Interviewer: What is the target, and where does the binder sit?

Designer: It is an SRCR domain-containing protein from Betaproteobacteria, possibly a single domain of it. The site combines a helix, the loop leading into it and a strand near the C-terminus.

Interviewer: The target sequence is: MSRLLLRLASPLFALLMATPAGAAVLTCNGTINQVRLVTDGSLQVLPSWRGDWVNLCNINTIWKSIPLEVCKRLHASALTAQATQGTTSTYYASATATSCGTMATGTTADAPTSFTNQ

The starting design, a 63-residue minibinder, is: QPPDRLVIQIDFEKLPDGDYHLRLIVRRGDKTLEYTSTSPEEFDANFREASRRLPNLPALLAF

Predicted complex (target, then binder):
């Protein structure tokens, strides 16, 4: 019973892993309306392309392979973008979200590959 | 009097070995400065150099 179930589970798992929804290239353009640091160190932005809080990184710990010291520089970039209200570009090389408007909110968000303020 | 348009662009990219590139592009008017760094310390040095060449950049990058 268990050996047969393991064999069946492996093919079913492989089929699920073949879905294309797990690897999207997204370029999300818009203004940064607000920037916040959450008490756990999460750097979050309120981008016009989402209309809700999206996590970029964490200034206290590594988040989704983004080092905290890189995050501190991203925090400065986000604050500049908020102050200038220019069009920013947030790039996701391999997003699980299917569009910018459906990016998961809070810390479930995909990790950005780049962030630019115009 | 219209303000000069200032653009600060900070890119980071994941590299195969777990390192990052931090790229700084600063543009004001027809002047463009571009730097690529492989560490936050090098990024900070590049930002200080950019501030020397283009005065009045935001101090928000000073951590």
């Amino acid at each position: 019973m268990s050996r047969l179930l393991l064999r069946l589970a492996s093919p079913l798992f492989a089929l699920l892993m073949a879905t294309p929804a797990g690897a999207a290239v997204l370029t999300c353009n818009g203004t940064i309306n607000q920037v916040r640091l959450v008490t756990d160190g999460s750097l979050q932005v309120l981008p016009s392309w989402r209309g809700d809080w999206v996590n970029l990184c964490n200034i206290n710990t590594i988040w989704k392979s983004i080092p905290l010291e890189v995050c501190k520089r991203l925090h400065a970039s986000a604050l500049t973008a908020q102050a200038t209200q220019g069009t920013t570009s947030t790039y996701y090389a391999s997003a699980t979200a299917t569009s910018c408007g459906t990016m998961a909110t809070g810390t479930t968000a995909d990790a950005p590959t780049s962030f630019t303020n115009q | 009097q219209p303000p000069d348009r200032l653009v600060i662009q900070i890119d980071f990219e994941k590299l195969p070995d777990g390192d990052y590139h931090l790229r700084l592009i600063v543009r004001r008017g027809d002047k463009t400065l571009e730097y690529t760094s492989t560490s936050p310390e090098e990024f900070d040095a590049n930002f200080r150099e950019a501030s020397r060449r283009l005065p009045n950049l935001p101090a928000l990058l000073a951590f």

How are its variants judged?

Designer: Structures and outcomes alike are computed, from comparisons of predicted interfaces, and none is measured. Each variant is made from the best design so far, the baseline, and compared with it.

Interviewer: Does Q9N, in the binder's first strand, show enhanced predicted affinity over the start?

Designer: No, predicted affinity is diminished. Binder Gln9 rests against target Thr116, whereas the Asn9 variant cannot be placed reliably. Asparagine keeps the amide but is one carbon shorter, so reach may matter.

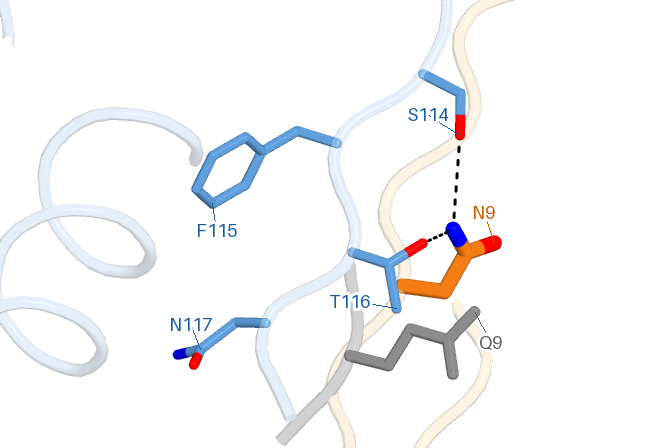
Q9N near target Ser114, Phe115, Thr116 and Asn117, with the old side chain gray, the new one orange and target residues blue. Here and below, any dashes link polar atoms that lie close in one sampled model; a bond that most other predictions lack is treated as absent in the text.

Interviewer: Is F43E, in the binder's helix, predicted to be an improvement?

Designer: No, a step backward. Binder Phe43 lies against target Arg73. Glutamate could in principle pair with that arginine, yet no convincing complex emerges, suggesting that the spot needs a broad nonpolar face.

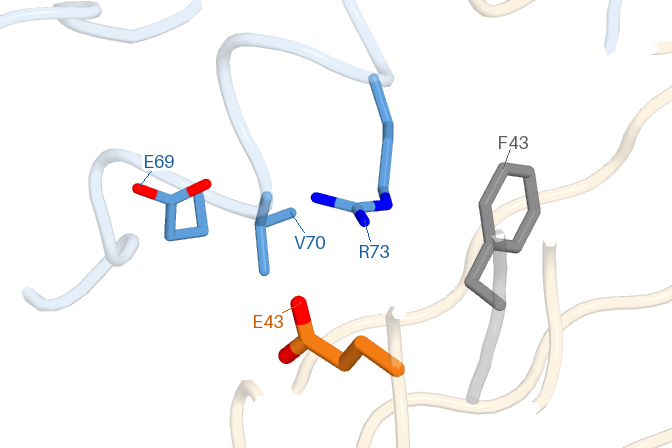
F43E beside target Glu69, Val70 and Arg73.

Interviewer: If the third-strand variant T36E were built, would it be expected to beat the baseline?

Designer: Most likely, yes, and the swap is carried forward. Neither threonine nor glutamate here has a lasting contact with the target. Elsewhere, binder Arg48 comes near target Arg73, a like charge, so the contacts don't explain the gain.

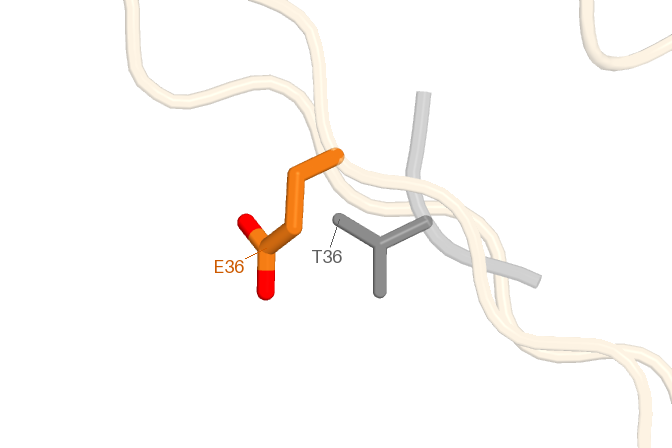
T36E, with no target residue near enough to draw.

Interviewer: Which way does F47W, in the helix, shift modelled affinity?

Designer: Downward; it likely drops. Binder Phe47 leans on target Arg73, while tryptophan finds no regular partner. Binder Ile10 trades target Arg73 for Ser77, and binder Phe43 loses target Val70. The larger ring may shift how this baseline sits.

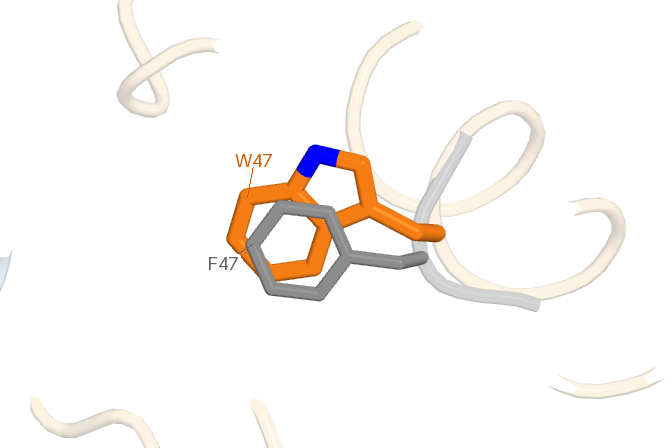
F47W, with the old binder laid onto the new pose and no target residue in drawing range.

Interviewer: Are F43I and L60S together expected to enhance or reduce affinity?

Designer: They are expected to reduce it. Binder Phe43 touches target Val70 and Arg73, but isoleucine keeps only Arg73. In the binder's tail, Leu60 meets target Thr80, while serine just grazes target Ala76. Both swaps remove nonpolar surface, and either could be responsible.

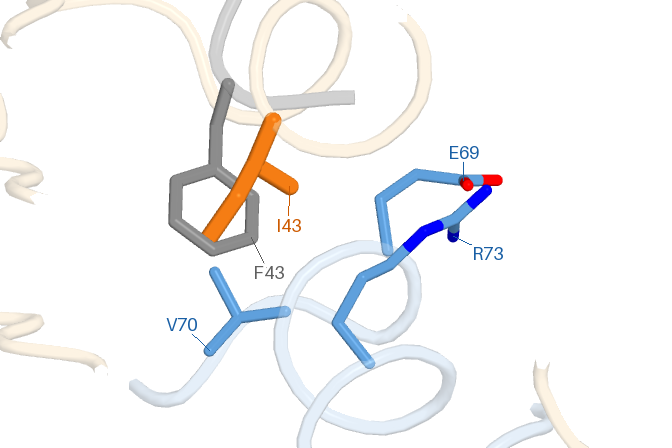
F43I with target Glu69, Val70 and Arg73.

Interviewer: Does the first-strand pair Q9M and I10A enhance computed affinity?

Designer: No, predicted affinity is greatly diminished, and the binder's placement becomes uncertain. In the baseline, binder Gln9 meets target Thr116, while binder Ile10 touches target Arg73 and hydrogen-bonds through its backbone to target Ser114 and Phe115. Alanine may be too small to support that pairing, though methionine's share can't be separated.

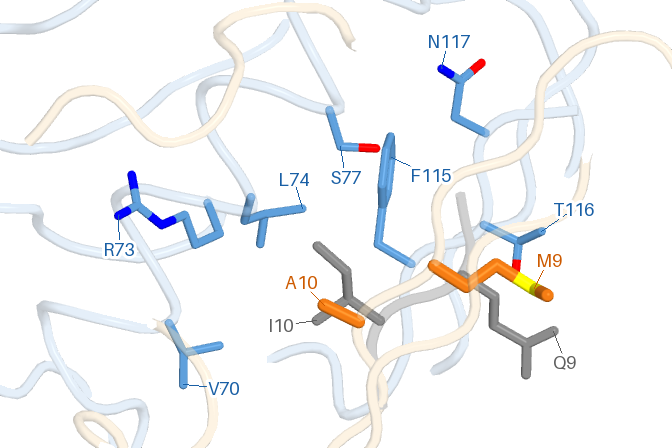
Q9M and I10A laid onto the earlier design's pose, near target Arg73, Leu74, Phe115 and Thr116.

Interviewer: Is F12L, further along that strand, predicted to improve on the baseline?

Designer: No, it is a large step backward. Binder Phe12 nestles among target Ile66, Val70, Leu74, Pro112, Thr113 and Ser114, and pairs backbones with Thr113. Leucine gives no dependable binding arrangement. Although hydrophobic, it probably can't fill the space between the target's helix and strand as the ring does.

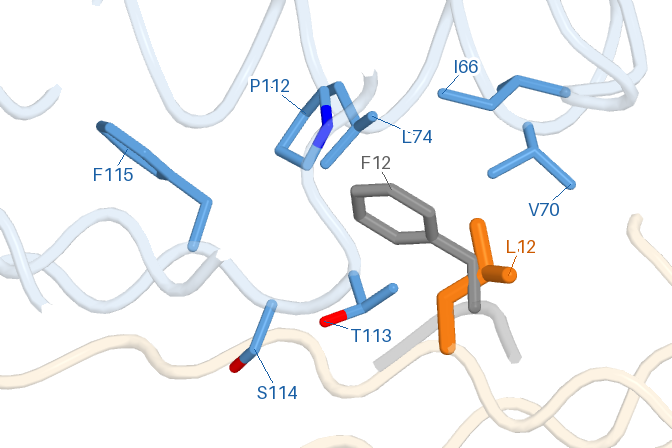
F12L among target Ile66, Val70, Leu74 and Pro112.

Interviewer: Would I8S, also in the first strand, be expected to outdo the baseline if built?

Designer: Probably not; it would fall far short. Binder Ile8 shares a backbone hydrogen bond with target Asn117, and with serine the complex is poorly defined. Serine has the same backbone atoms, so the loss may reflect isoleucine's nonpolar bulk and its preference for strands.

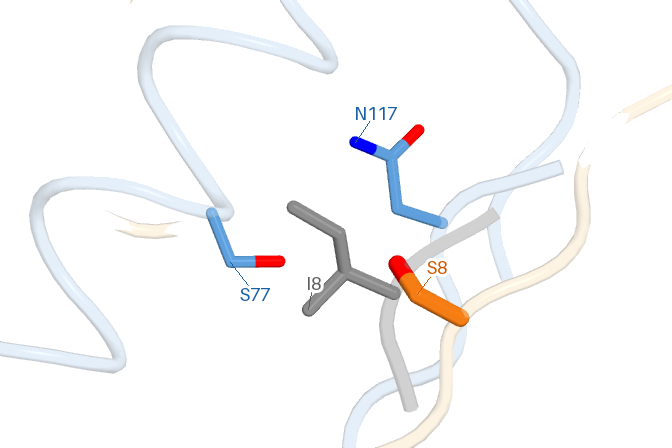
I8S beside target Ser77 and Asn117.

Interviewer: In which direction does R5L, in the binder's opening loop, move computed affinity?

Designer: Downward, by prediction. Binder Arg5 lies along target Gln118 and hydrogen-bonds to its backbone. Leucine, whose side chain cannot donate such a bond, keeps no consistent contact, and binder Ile10 loses target Arg73 too.

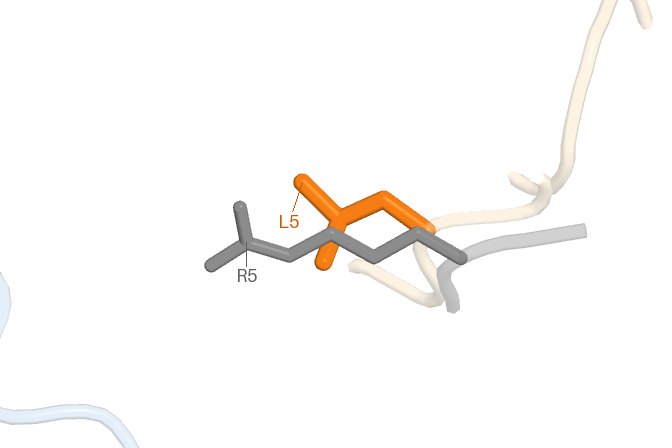
R5L, with the old binder overlaid on the new pose and no target residue close enough to show.

Interviewer: Is R5V expected to be enhancing or reducing?

Designer: Expected to be reducing. Valine only brushes target Gln118 and lacks arginine's hydrogen bond. Both nonpolar replacements suggest that length and a polar tip are useful here.

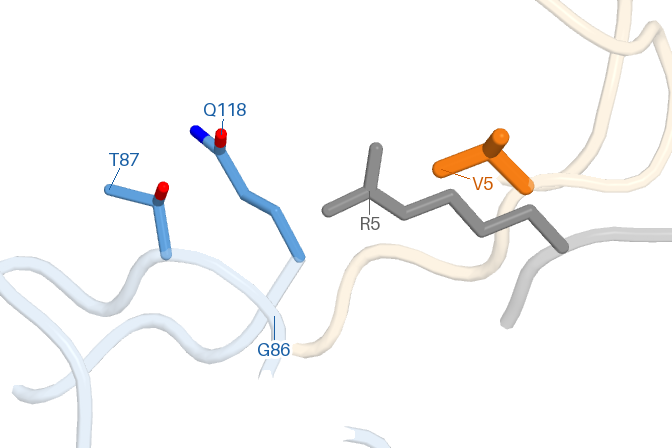
R5V near target Gly86, Thr87 and Gln118.

Interviewer: Does I8Q with P40H, early in the helix, give enhanced predicted affinity?

Designer: No, modelled affinity is diminished. Binder Gln8 retains the backbone bond to target Asn117. Binder Pro40 touches target Pro67 and Glu69, whereas histidine keeps just Glu69. The cost could come from losing proline's compact fit, isoleucine's branching, or both.

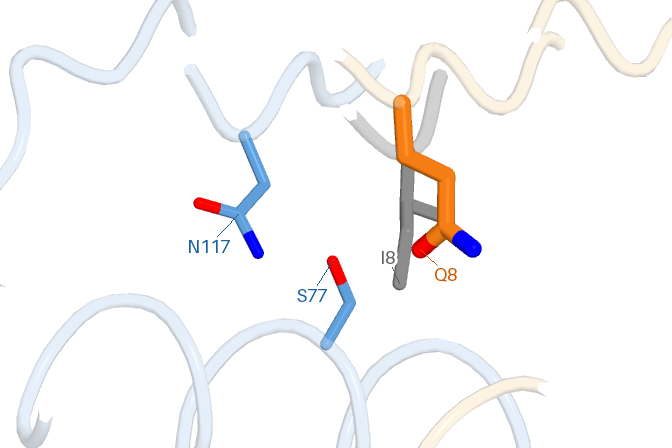
I8Q alongside target Ser77 and Asn117.

Interviewer: Are D11E and L22R, in the first and second strands, a predicted improvement?

Designer: No, a step backward. Binder Asp11 hydrogen-bonds to target Ser114, which glutamate merely touches. Binder Arg22 keeps leucine's contact with target Val70 and adds a salt bridge to target Glu69, but binder Phe12 loses Ser114. A new salt bridge doesn't guarantee a better design, though neither swap can be singled out.

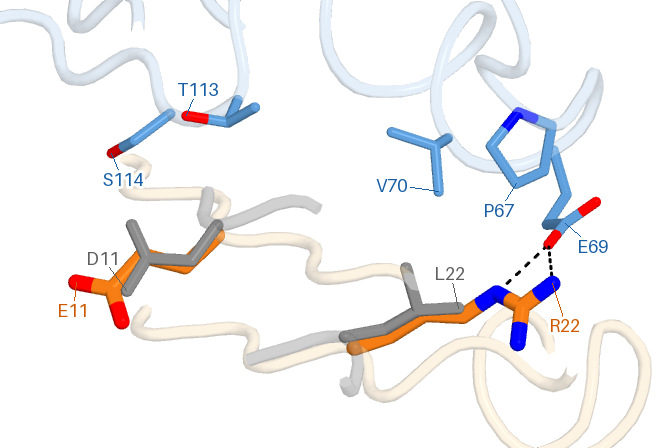
D11E and L22R with target Glu69, Val70, Thr113 and Ser114.

Interviewer: Assuming Y20T, in the second strand, were built, would it be expected to beat the baseline?

Designer: Most likely, yes, by a wide margin, and it becomes the baseline. Binder Tyr20 hydrogen-bonds to the backbone of target Ser65 and rests on target Pro67; threonine gives up both. Meanwhile binder Leu6 gains target Thr80 and a bond to target Asn117, while binder Ile8 gains target Ala76 and loses its backbone pairing with Asn117. The benefit may come from that resettling of the first strand.

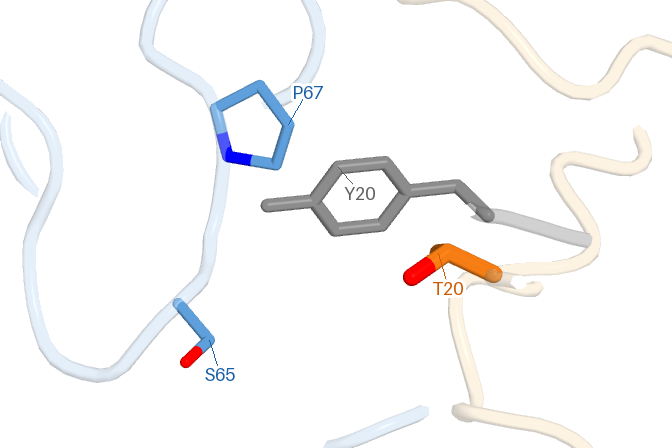
Y20T near target Ser65 and Pro67.

Interviewer: Which way do Q9L and F47E together shift predicted affinity?

Designer: Downward; it likely drops steeply. Binder residue 9 moves from target Thr116 to Asn117, and Glu47 loses the ring's contact with target Arg73. Binder Leu6 and Val7 lose their partners while the tail gains some. That suggests a displaced binder, with either swap a possible cause.

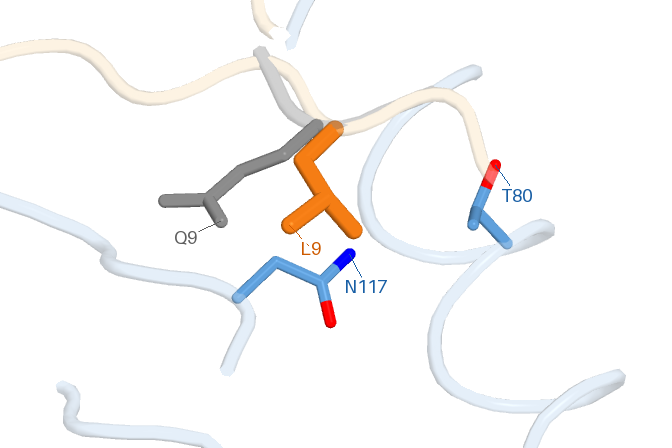
Q9L near target Thr80 and Asn117, with the old binder laid onto the new pose.

Interviewer: Is D19T, in the second strand, plus F47W expected to be enhancing or reducing?

Designer: Expected to be enhancing, and both join the baseline. Binder residue 19 has no stable target contact before or after. Trp47 now keeps phenylalanine's contact with target Arg73, and binder Asp44, Leu60 and Leu61 gain target Glu69, Leu79 and His75, respectively. F47W alone fares worse on the earlier baseline, so binder Thr19, Thr20 or both may account for the difference.

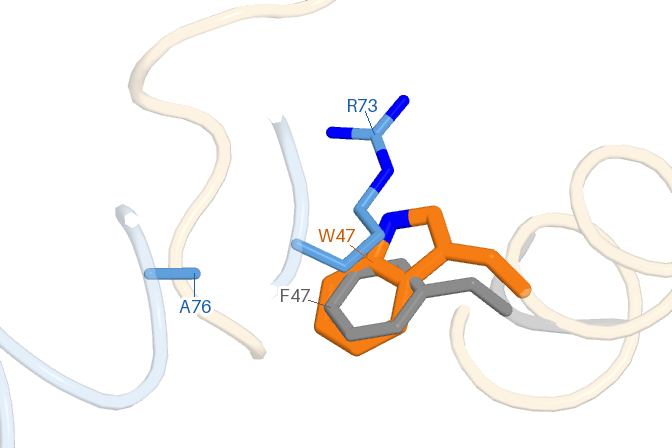
F47W beside target Arg73 and Ala76.

Interviewer: Does L61F, in the tail, show enhanced modelled affinity?

Designer: No, predicted affinity is comparable, so leucine stays. Binder Leu61 touches target Ile59, Lys72 and His75. Phenylalanine adds target Leu37, but binder Phe63 loses target Lys72, perhaps cancelling the gain.

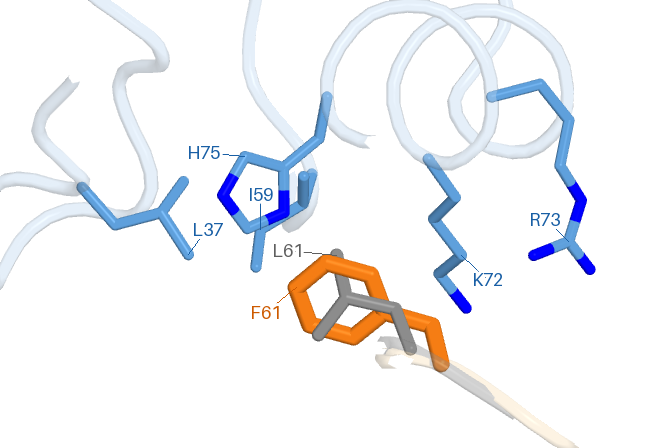
L61F among target Leu37, Ile59, Lys72 and His75.

Interviewer: Is A50V, in the helix, predicted to be an improvement?

Designer: No, roughly equal, and the baseline stands. Neither side chain engages the target consistently. Binder Asp44 loses its salt bridge to target Arg73, and binder Leu61 exchanges target His75 for Ala76, with little apparent net effect.

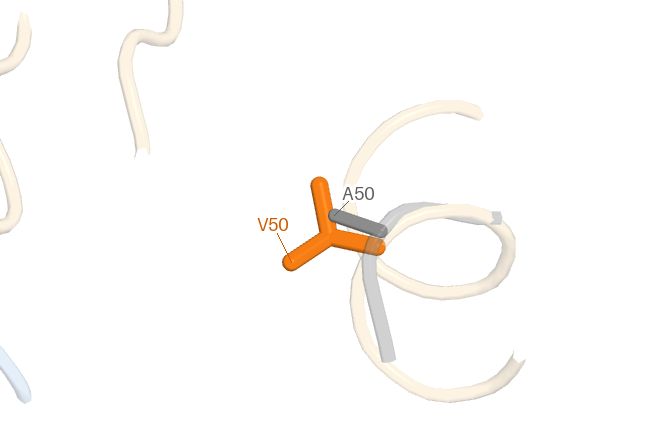
A50V, with no target residue close enough to appear.

Interviewer: If a variant with R5Y and D11T were built, would it be expected to beat the baseline?

Designer: Probably not; it is predicted to fall far short. Binder Tyr5 keeps arginine's hydrogen bonding to target Gln118 and adds a bond to target Thr84. Binder Thr11, like aspartate, bonds to target Ser114. These contacts leave the large drop unexplained.

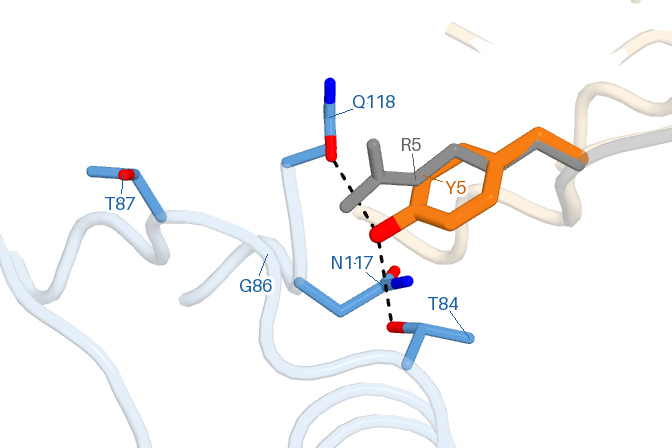
R5Y near target Thr84, Asn117 and Gln118.

Interviewer: In which direction does T20Y move predicted affinity?

Designer: Upward; it likely rises, and the swap is kept. Where threonine has no lasting contact, binder Tyr20 regains target Pro67 and the bond to target Ser65's backbone. Binder Lys14 also reaches Ser65, while binder Leu61 loses target His75. Since opposite swaps each win on their own baseline, the preference here seems to depend on binder Thr19, Trp47 or both.

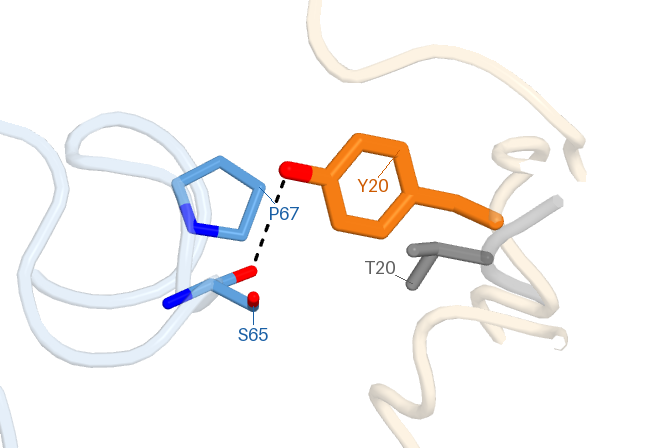
T20Y near target Ser65 and Pro67.

Interviewer: Which design ranks best overall?

Designer: The one carrying D19T, T36E and F47W, with binder Tyr20 as at the start. It is predicted to be far better than the starting design, with a confidently modelled interface.

Its sequence is: QPPDRLVIQIDFEKLPDGTYHLRLIVRRGDKTLEYESTSPEEFDANWREASRRLPNLPALLAF

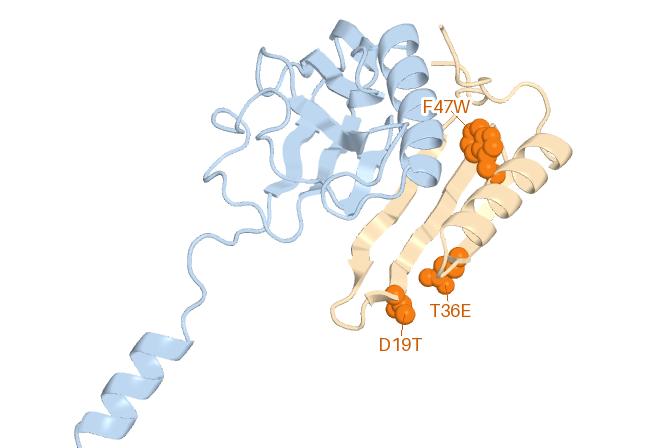
The whole final complex, with the target pale blue, the binder pale orange and side chains that differ from the start as orange spheres.

Interviewer: What does this target want from a binder?

Designer: The predictions favor a strand that hydrogen-bonds along target Thr113 to Asn117 while presenting nonpolar side chains to the target's helix. On the binder, that means branched Ile8 and Ile10, and aromatic Phe12 in the pocket by target Ile66, Val70 and Leu74. Around this core, they favor keeping the binder's polar Arg5, Gln9 and Asp11.

In the binder's helix, they favor rings at 43 and 47 against target Arg73, which also forms a salt bridge with binder Asp44. Which ring suits 47, and whether tyrosine suits 20, depends on the surrounding sequence. Binder Glu36 is favored without any clear contact to explain it.

The predictions argue against shrinking the core side chains, replacing the helix rings with glutamate, or putting an aliphatic residue at binder position 5. They also caution against judging a swap by added contacts alone, since the fit elsewhere can change with it.